Minibinder design against ribose-5-phosphate isomerase B

The starting design is a 65-residue minibinder that rests two helices against ribose-5-phosphate isomerase B, mostly through helix 2. All structures and outcomes here are computed predictions, untested by experiment.

Target: MADSCPVRVYLGADHAGFELKNHLVEHLREQGHEVTDVGPAEYDPADDYPAFCVEAARRVVADEGSLGIVIGGSGNGEQIAANKVPGARAGLAWSVETAKLTREHNHAQLIGVGARMHTTEQAVEIVEAFLATEPSPDERHGRRVRQLLDYERTGTPPALP

Starting design: GLSPEKRERAEAIEREYKAVAIELDRVAYQIRFEGGPNTPELKREAMRLDRALNEMSIALYRLRQ

Predicted starting complex, target first:
Amino acid sequence: MADSCPVRVYLGADHAGFELKNHLVEHLREQGHEVTDVGPAEYDPADDYPAFCVEAARRVVADEGSLGIVIGGSGNGEQIAANKVPGARAGLAWSVETAKLTREHNHAQLIGVGARMHTTEQAVEIVEAFLATEPSPDERHGRRVRQLLDYERTGTPPALP
Amino acid sequence: GLSPEKRERAEAIEREYKAVAIELDRVAYQIRFEGGPNTPELKREAMRLDRALNEMSIALYRLRQ
Repeated sequence: MADSCPVRVYLGADHAGFELKNHLVEHLREQGHEVTDVGPAEYDPADDYPAFCVEAARRVVADEGSLGIVIGGSGNGEQIAANKVPGARAGLAWSVETAKLTREHNHAQLIGVGARMHTTEQAVEIVEAFLATEPSPDERHGRRVRQLLDYERTGTPPALP
Repeated sequence: GLSPEKRERAEAIEREYKAVAIELDRVAYQIRFEGGPNTPELKREAMRLDRALNEMSIALYRLRQ
């Protein structure tokens, strides 16, 4: 059994990510995580990715310490949608390494994952790596995150060097 | 560059991907506008087509490595 702390996790997807989302919900609950399935509850091949992804990000931002996974074909649109939520930082994770890096360096609270880019087993490894990685306390990473938050809040861009 | 054999295989998968994507769109339209008692069967077919798109996408990615 992996040595991991339980995490509160929110998952959202579109139709391309529907089956992977359901698999991850079951899998992560079996590992002891507190998992909220943001949806969709039913497969809809015509659904649009922003609604569930934005809602997942809104819940993550409102629930300090929680994390989120947004799933689509490539994960690109899903992480873009999540990033429209003030306070959310969503990385695109296409490997174990990129999942760890976005968590460590960018303090991402969410990742986007592509169901059409990975086998189920690969996607599970990516998600597990993200959930198990702590943000780095290195001052430079926090400083850069704060610049993003300040820009988002004030509209004043960070100064050019 | 892909070898000629890999390029031919990738092009075949791309053609099939496009055909399956068109069929998925057709089934999605049926679900939305024709529905009725056949909706569960149509959703199962759409899910099968989505799985096929996922598998072909992964296969294309592997060929282009």

Binder Ala28, Ile31 and Ala46 gather around the target loop carrying Tyr43 and Pro45. Along helix 2, Met47 and Arg51 meet target Glu19, while Asp50, Leu53, Asn54 and Ser57 surround target Arg116, and Ile58 reaches target His118 and Thr119. Each variant is made from, and compared with, the best design so far, called the template.

1. I58S ranks worse. Binder Ile58 packs against target His118 and Thr119, and with serine there the model cannot place the binder confidently. A small hydroxyl side chain probably gives up too much nonpolar contact with this loop.

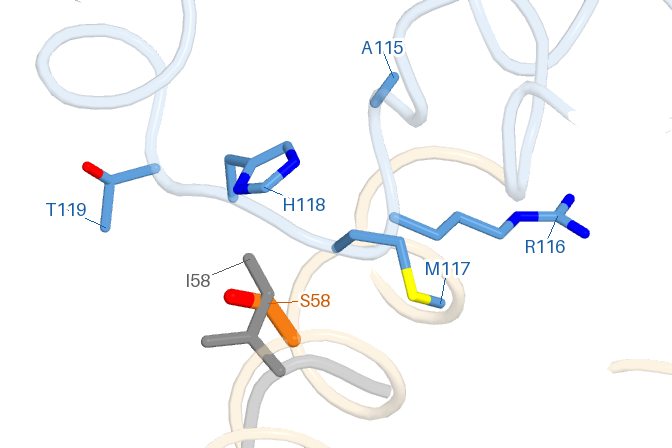
I58S near target Arg116, His118 and Thr119, with the old side chain in gray, the new in orange and target residues in blue. Dashes in these pictures mark polar contacts in a single prediction; the description keeps to bonds found in a majority of the models.

2. Y17V+D50F is a poorer predicted binder, with no reliable pose. Binder Tyr17 only grazes target Arg116, whereas Asp50 forms a salt bridge with it and a hydrogen bond to target Tyr43. Phenylalanine can do neither, making it the likelier culprit, though the mutations are not separated.

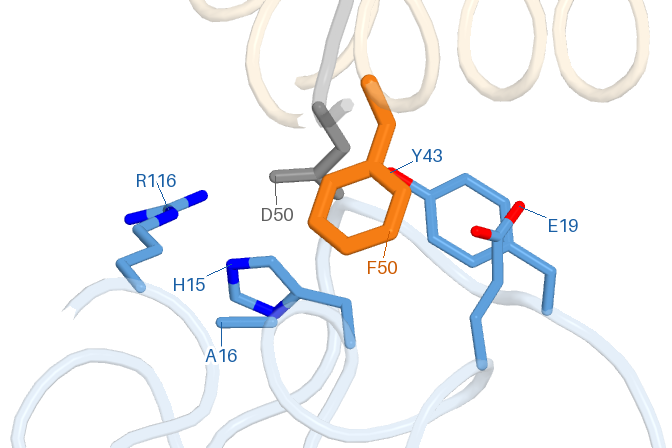
D50F beside target Glu19, Tyr43 and Arg116.

3. N54F+I58L is predicted to bind worse. Phenylalanine cannot replace the hydrogen bond from binder Asn54 to target Arg116, and leucine reshapes the surface offered to target His118 and Thr119. Either could explain why the placement becomes uncertain.

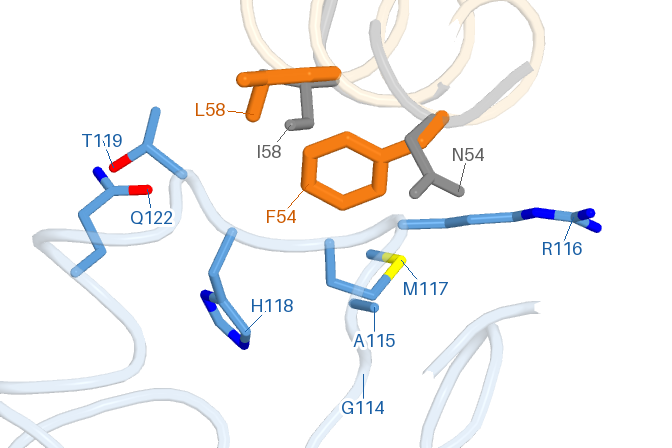
N54F+I58L, laid onto the template's pose, near target Arg116, His118 and Thr119.

4. I31L+K43Y ranks below the template. Binder Ile31 rests on target Pro45, and Lys43 pairs with target Glu42. The variant shifts a side-chain branch and removes a charge at once, and its pose is too doubtful to show which matters.

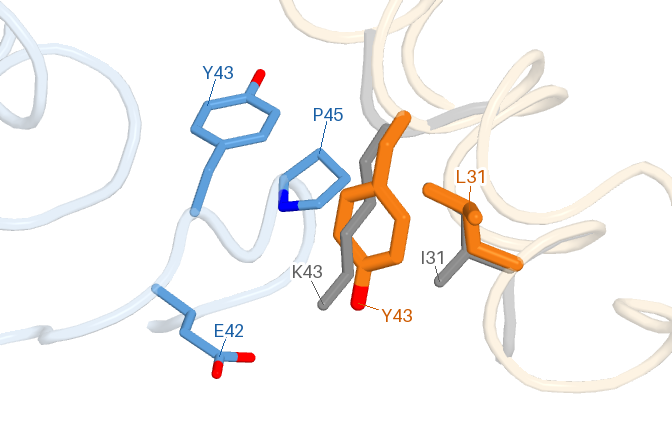
I31L+K43Y with target Glu42, Tyr43 and Pro45.

5. With A46L+S57E, predicted binding is worse and no dependable pose emerges. Binder Ala46 lies against target Tyr43 and Pro45, with its backbone hydrogen-bonded to that tyrosine, and Ser57 bonds to the backbone of target Arg116. Both are small residues close to the target, so either larger replacement may crowd the interface.

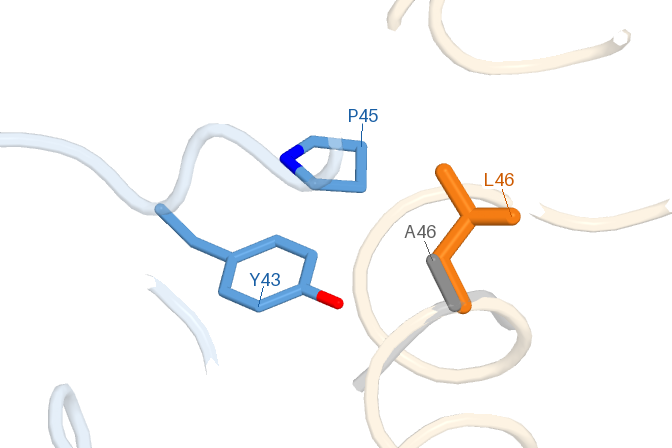
A46L against target Tyr43 and Pro45.

6. R32K+N54R ranks better and becomes the template. Where binder Asn54 engaged only target Arg116, Arg54 keeps that packing, adds Ala115, and hydrogen-bonds to Thr120 and the backbones of Ala115 and His118. A long side chain tipped with several donors seems well suited to backbone carbonyls. Binder Lys32 also settles on target Ala46, which Arg32 only brushed, so the gain belongs to the pair.

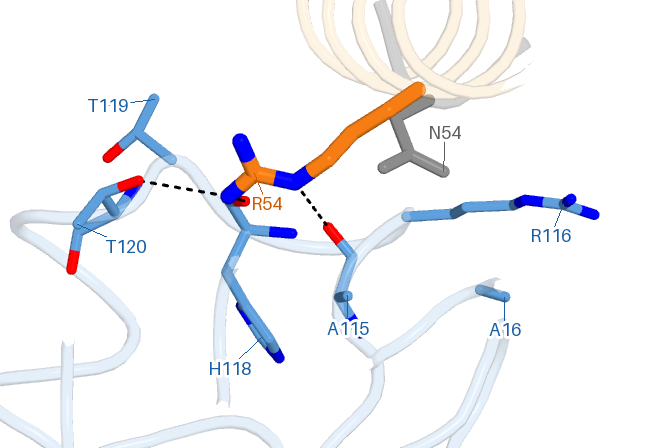
N54R among target Ala115, Arg116, His118 and Thr120.

7. A46F is a far poorer predicted binder, and the model loses confidence in the complex. The methyl of binder Ala46 fits against target Tyr43 and Pro45. A phenyl ring probably cannot fit without pushing the helix away and breaking the backbone hydrogen bond.

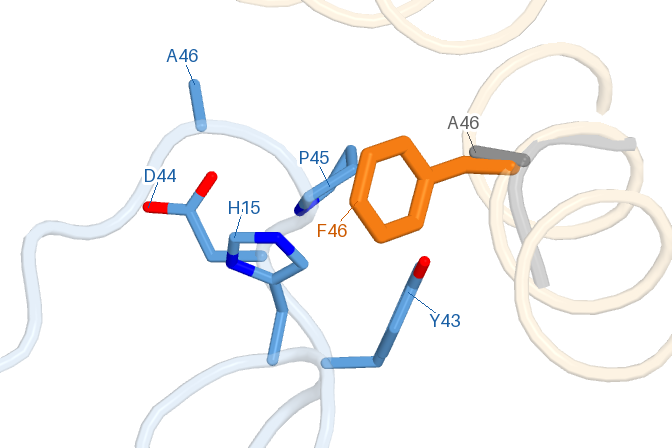
A46F, laid onto the template's pose, near target Tyr43, Asp44 and Pro45.

8. K32L+M47W ranks far worse, leaving the binder without a clear position. Flexible binder Met47 packs among target Phe18, Glu19 and Tyr43, where a rigid indole may be too bulky. Replacing Lys32 also disturbs the contact with target Ala46, so the cause is unresolved.

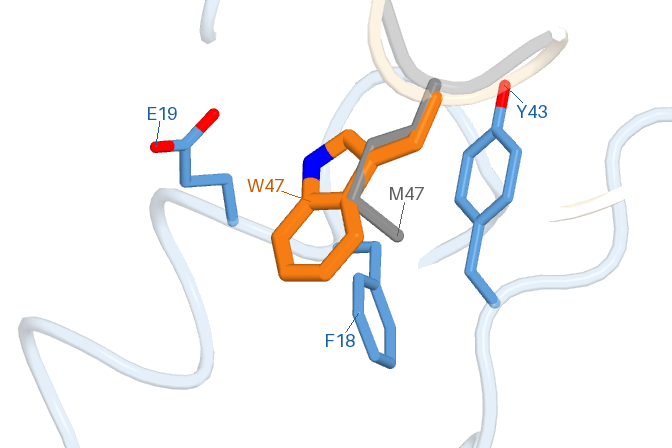
M47W among target Phe18, Glu19 and Tyr43.

9. For R51K+L53Q, the prediction is worse binding. Binder Arg51 both packs on and forms a salt bridge with target Glu19, while Leu53 lies along target Arg116. Lysine keeps the charge but loses the broad guanidinium, and glutamine makes a nonpolar contact polar. Without a trustworthy pose, neither can be singled out.

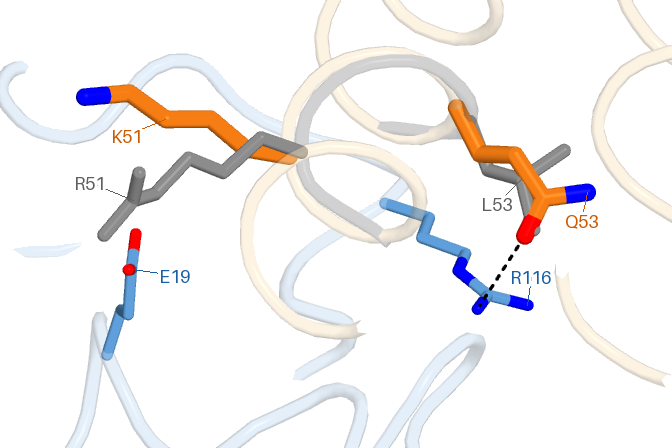
R51K+L53Q with target Glu19 and Arg116.

10. L24M ranks about the same, and the template is kept. Binder Leu24 hardly reaches target Tyr43 and Pro45. Methionine does pack on Pro45, but that contact alone apparently adds little.

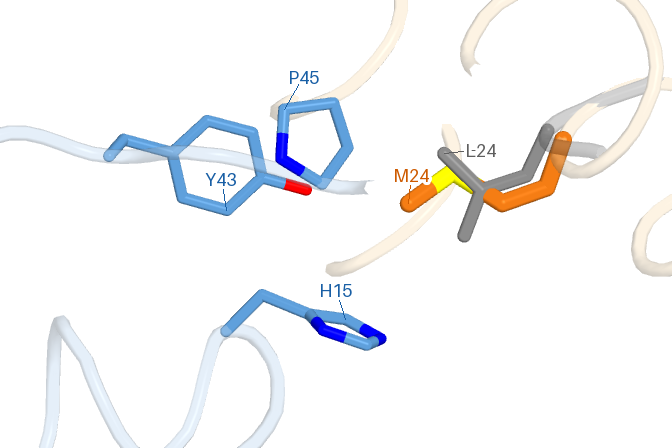
L24M near target His15, Tyr43 and Pro45.

11. R54M is predicted to bind far worse, with no well-defined pose. Methionine retains much of the reach of binder Arg54 but cannot donate its hydrogen bonds to target Ala115, His118 and Thr120. This suggests that the polar tip is what makes arginine valuable here.

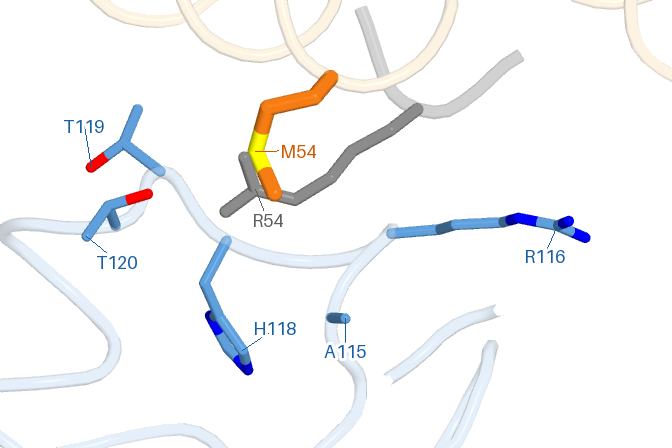
R54M beside target Ala115, Arg116, His118 and Thr120.

12. A46E ranks far below the template and cannot be placed reliably. It puts a longer, charged side chain where binder Ala46 meets target Tyr43 and Pro45. Since phenylalanine also fares badly, size is the likely common problem, perhaps compounded here by burying a carboxylate.

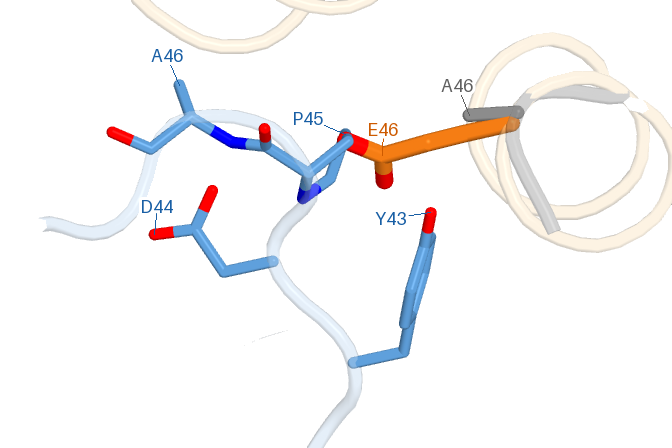
A46E, laid onto the template's pose, near target Tyr43, Asp44 and Pro45.

13. K43F is a poorer predicted binder, and its pose is uncertain. In this template, binder Lys43 only skims target Glu42 and Tyr43, so the contacts do not readily explain the loss. A positive charge may simply suit this acidic loop better than a ring does.

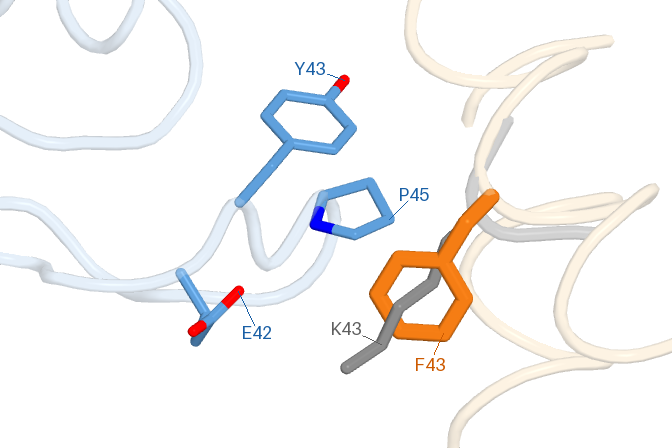
K43F near target Glu42, Tyr43 and Pro45.

14. L24F+D50E ranks far better, and both mutations enter the template. Binder Phe24 packs on target His15 and Pro45, where leucine made only glancing contact with the Tyr43–Pro45 loop. Glu50 keeps the aspartate's hydrogen bond to target Tyr43 and salt bridge with Arg116, and with one more methylene also packs on His15 and Ala16. Together they appear to fill spare room around target His15, though their separate shares are unknown.

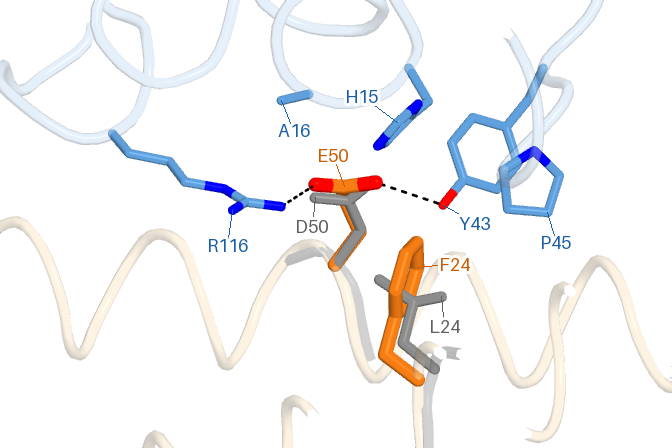
L24F+D50E with target His15, Ala16, Tyr43, Pro45 and Arg116.

15. K32M+R62N is predicted to bind far worse, and no convincing pose remains. Binder Lys32 touches target Ala46, while Arg62 scarcely reaches target Thr119. Such light contacts hardly account for the drop, although losing two positive charges against an acidic target could contribute.

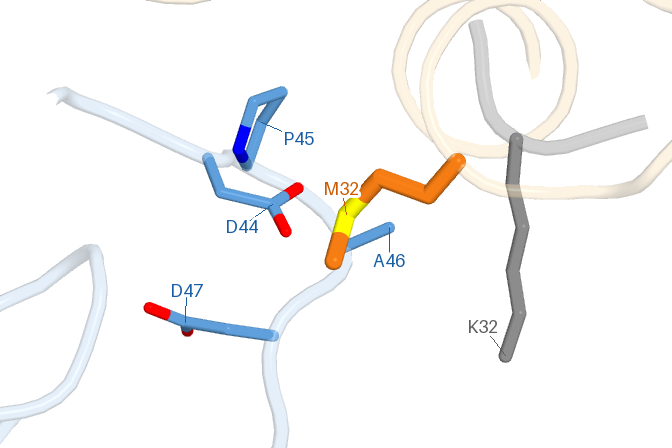
K32M, laid onto the template's pose, near target Asp44, Ala46 and Asp47.

16. S57E+R62E is a much poorer predicted binder. Binder Glu57 gains a salt bridge with target Arg116 but loses serine's hydrogen bond to its backbone, and Glu62 makes no lasting contact. Elsewhere, binder Tyr17 loses a hydrogen bond to target Arg116, Ala28 leaves target Ala46, and Glu50 stops packing on target Tyr43. The new ion pair seems to come with a poorer overall fit, for which either mutation could be responsible.

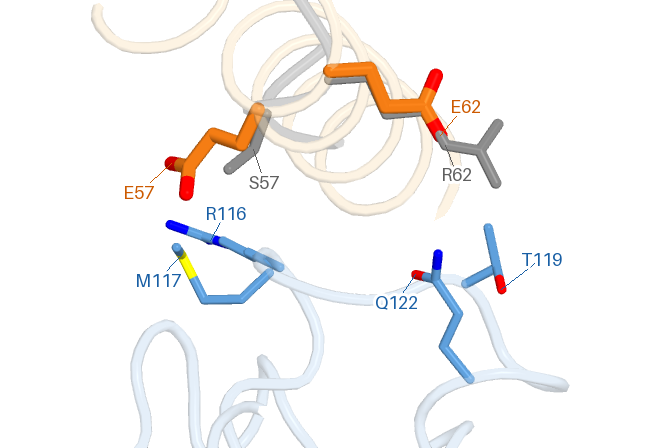
S57E+R62E near target Arg116, Met117 and Thr119.

17. A46I ranks far worse, with the binder's position unresolved. Isoleucine is nonpolar like binder Ala46, but branches right beside the backbone that bonds to target Tyr43. Aromatic, acidic and aliphatic replacements all lose ground here, which points to lack of space against target Tyr43 and Pro45.

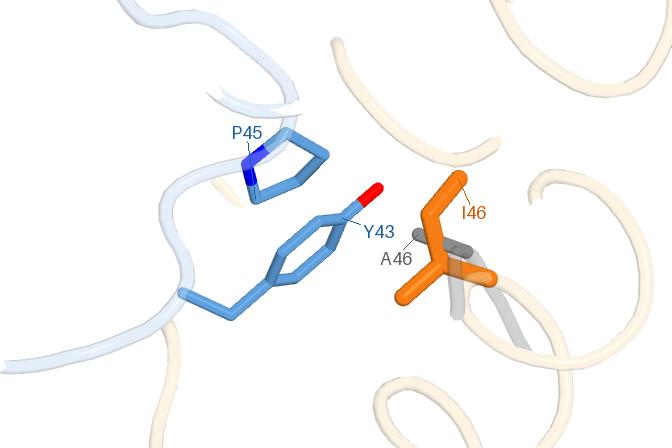
A46I against target Tyr43 and Pro45.

18. S57G is a better predicted binder and becomes the template. Glycine gives up the serine's hydrogen bond and nearly all its contact with target Arg116, but the backbone of binder Ile58 now hydrogen-bonds to the backbone of Arg116. Removing the side chain probably lets the main chains approach more closely, which seems to outweigh binder Ala46 no longer packing on target Tyr43.

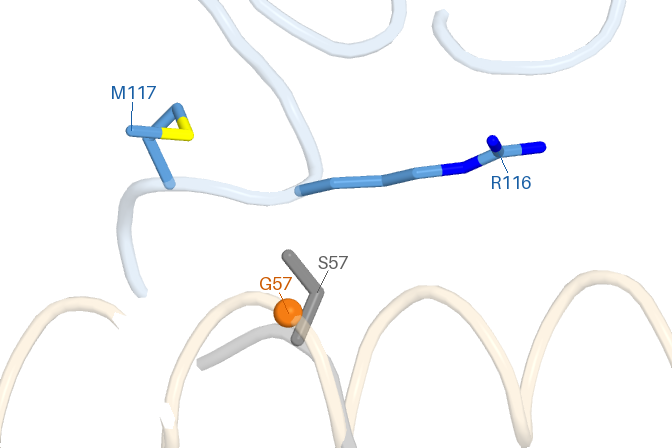
S57G beside target Arg116 and Met117.

The best design carries L24F+R32K+D50E+N54R+S57G. It ranks far better than the start, and its interface is predicted with confidence.

Final design: GLSPEKRERAEAIEREYKAVAIEFDRVAYQIKFEGGPNTPELKREAMRLERALREMGIALYRLRQ

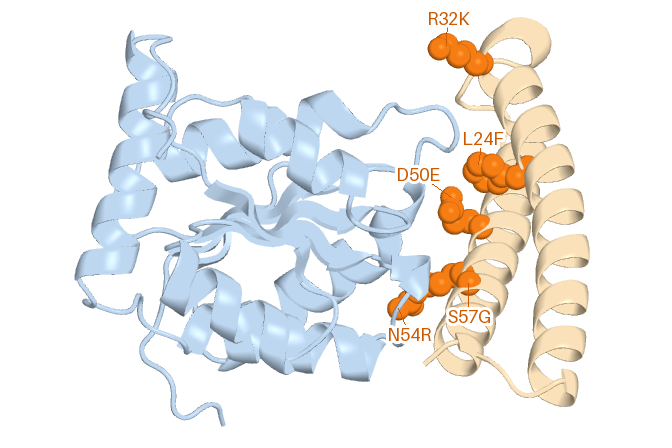
The final complex, with the target in pale blue, the binder in pale orange and side chains that differ from the start as orange spheres.

The predictions favor a binder that holds both the target's Tyr43–Pro45 loop and its Ala115–Thr120 stretch. Between them, binder position 50 suits a glutamate linking target Tyr43 and Arg116, accompanied by an aromatic at 24 against target His15 and Pro45. Position 54 calls for arginine's hydrogen-bond donors, 57 for glycine, and 58 for a nonpolar side chain such as isoleucine against target His118 and Thr119. Position 46 should stay as small as alanine.

Less firmly, the predictions support keeping binder Ala28, Ile31 and Lys32 against the target's Pro45 loop, Met47 and Arg51 at target Glu19, Tyr17 and Leu53 at target Arg116, and Tyr61 on target Met117. They disfavor bulk at binder position 46, nonpolar replacements at 54 and probably 50, and aromatics at 43. Variants that remove the positive charge at 32 or 62 also rank far worse, though always alongside a second mutation.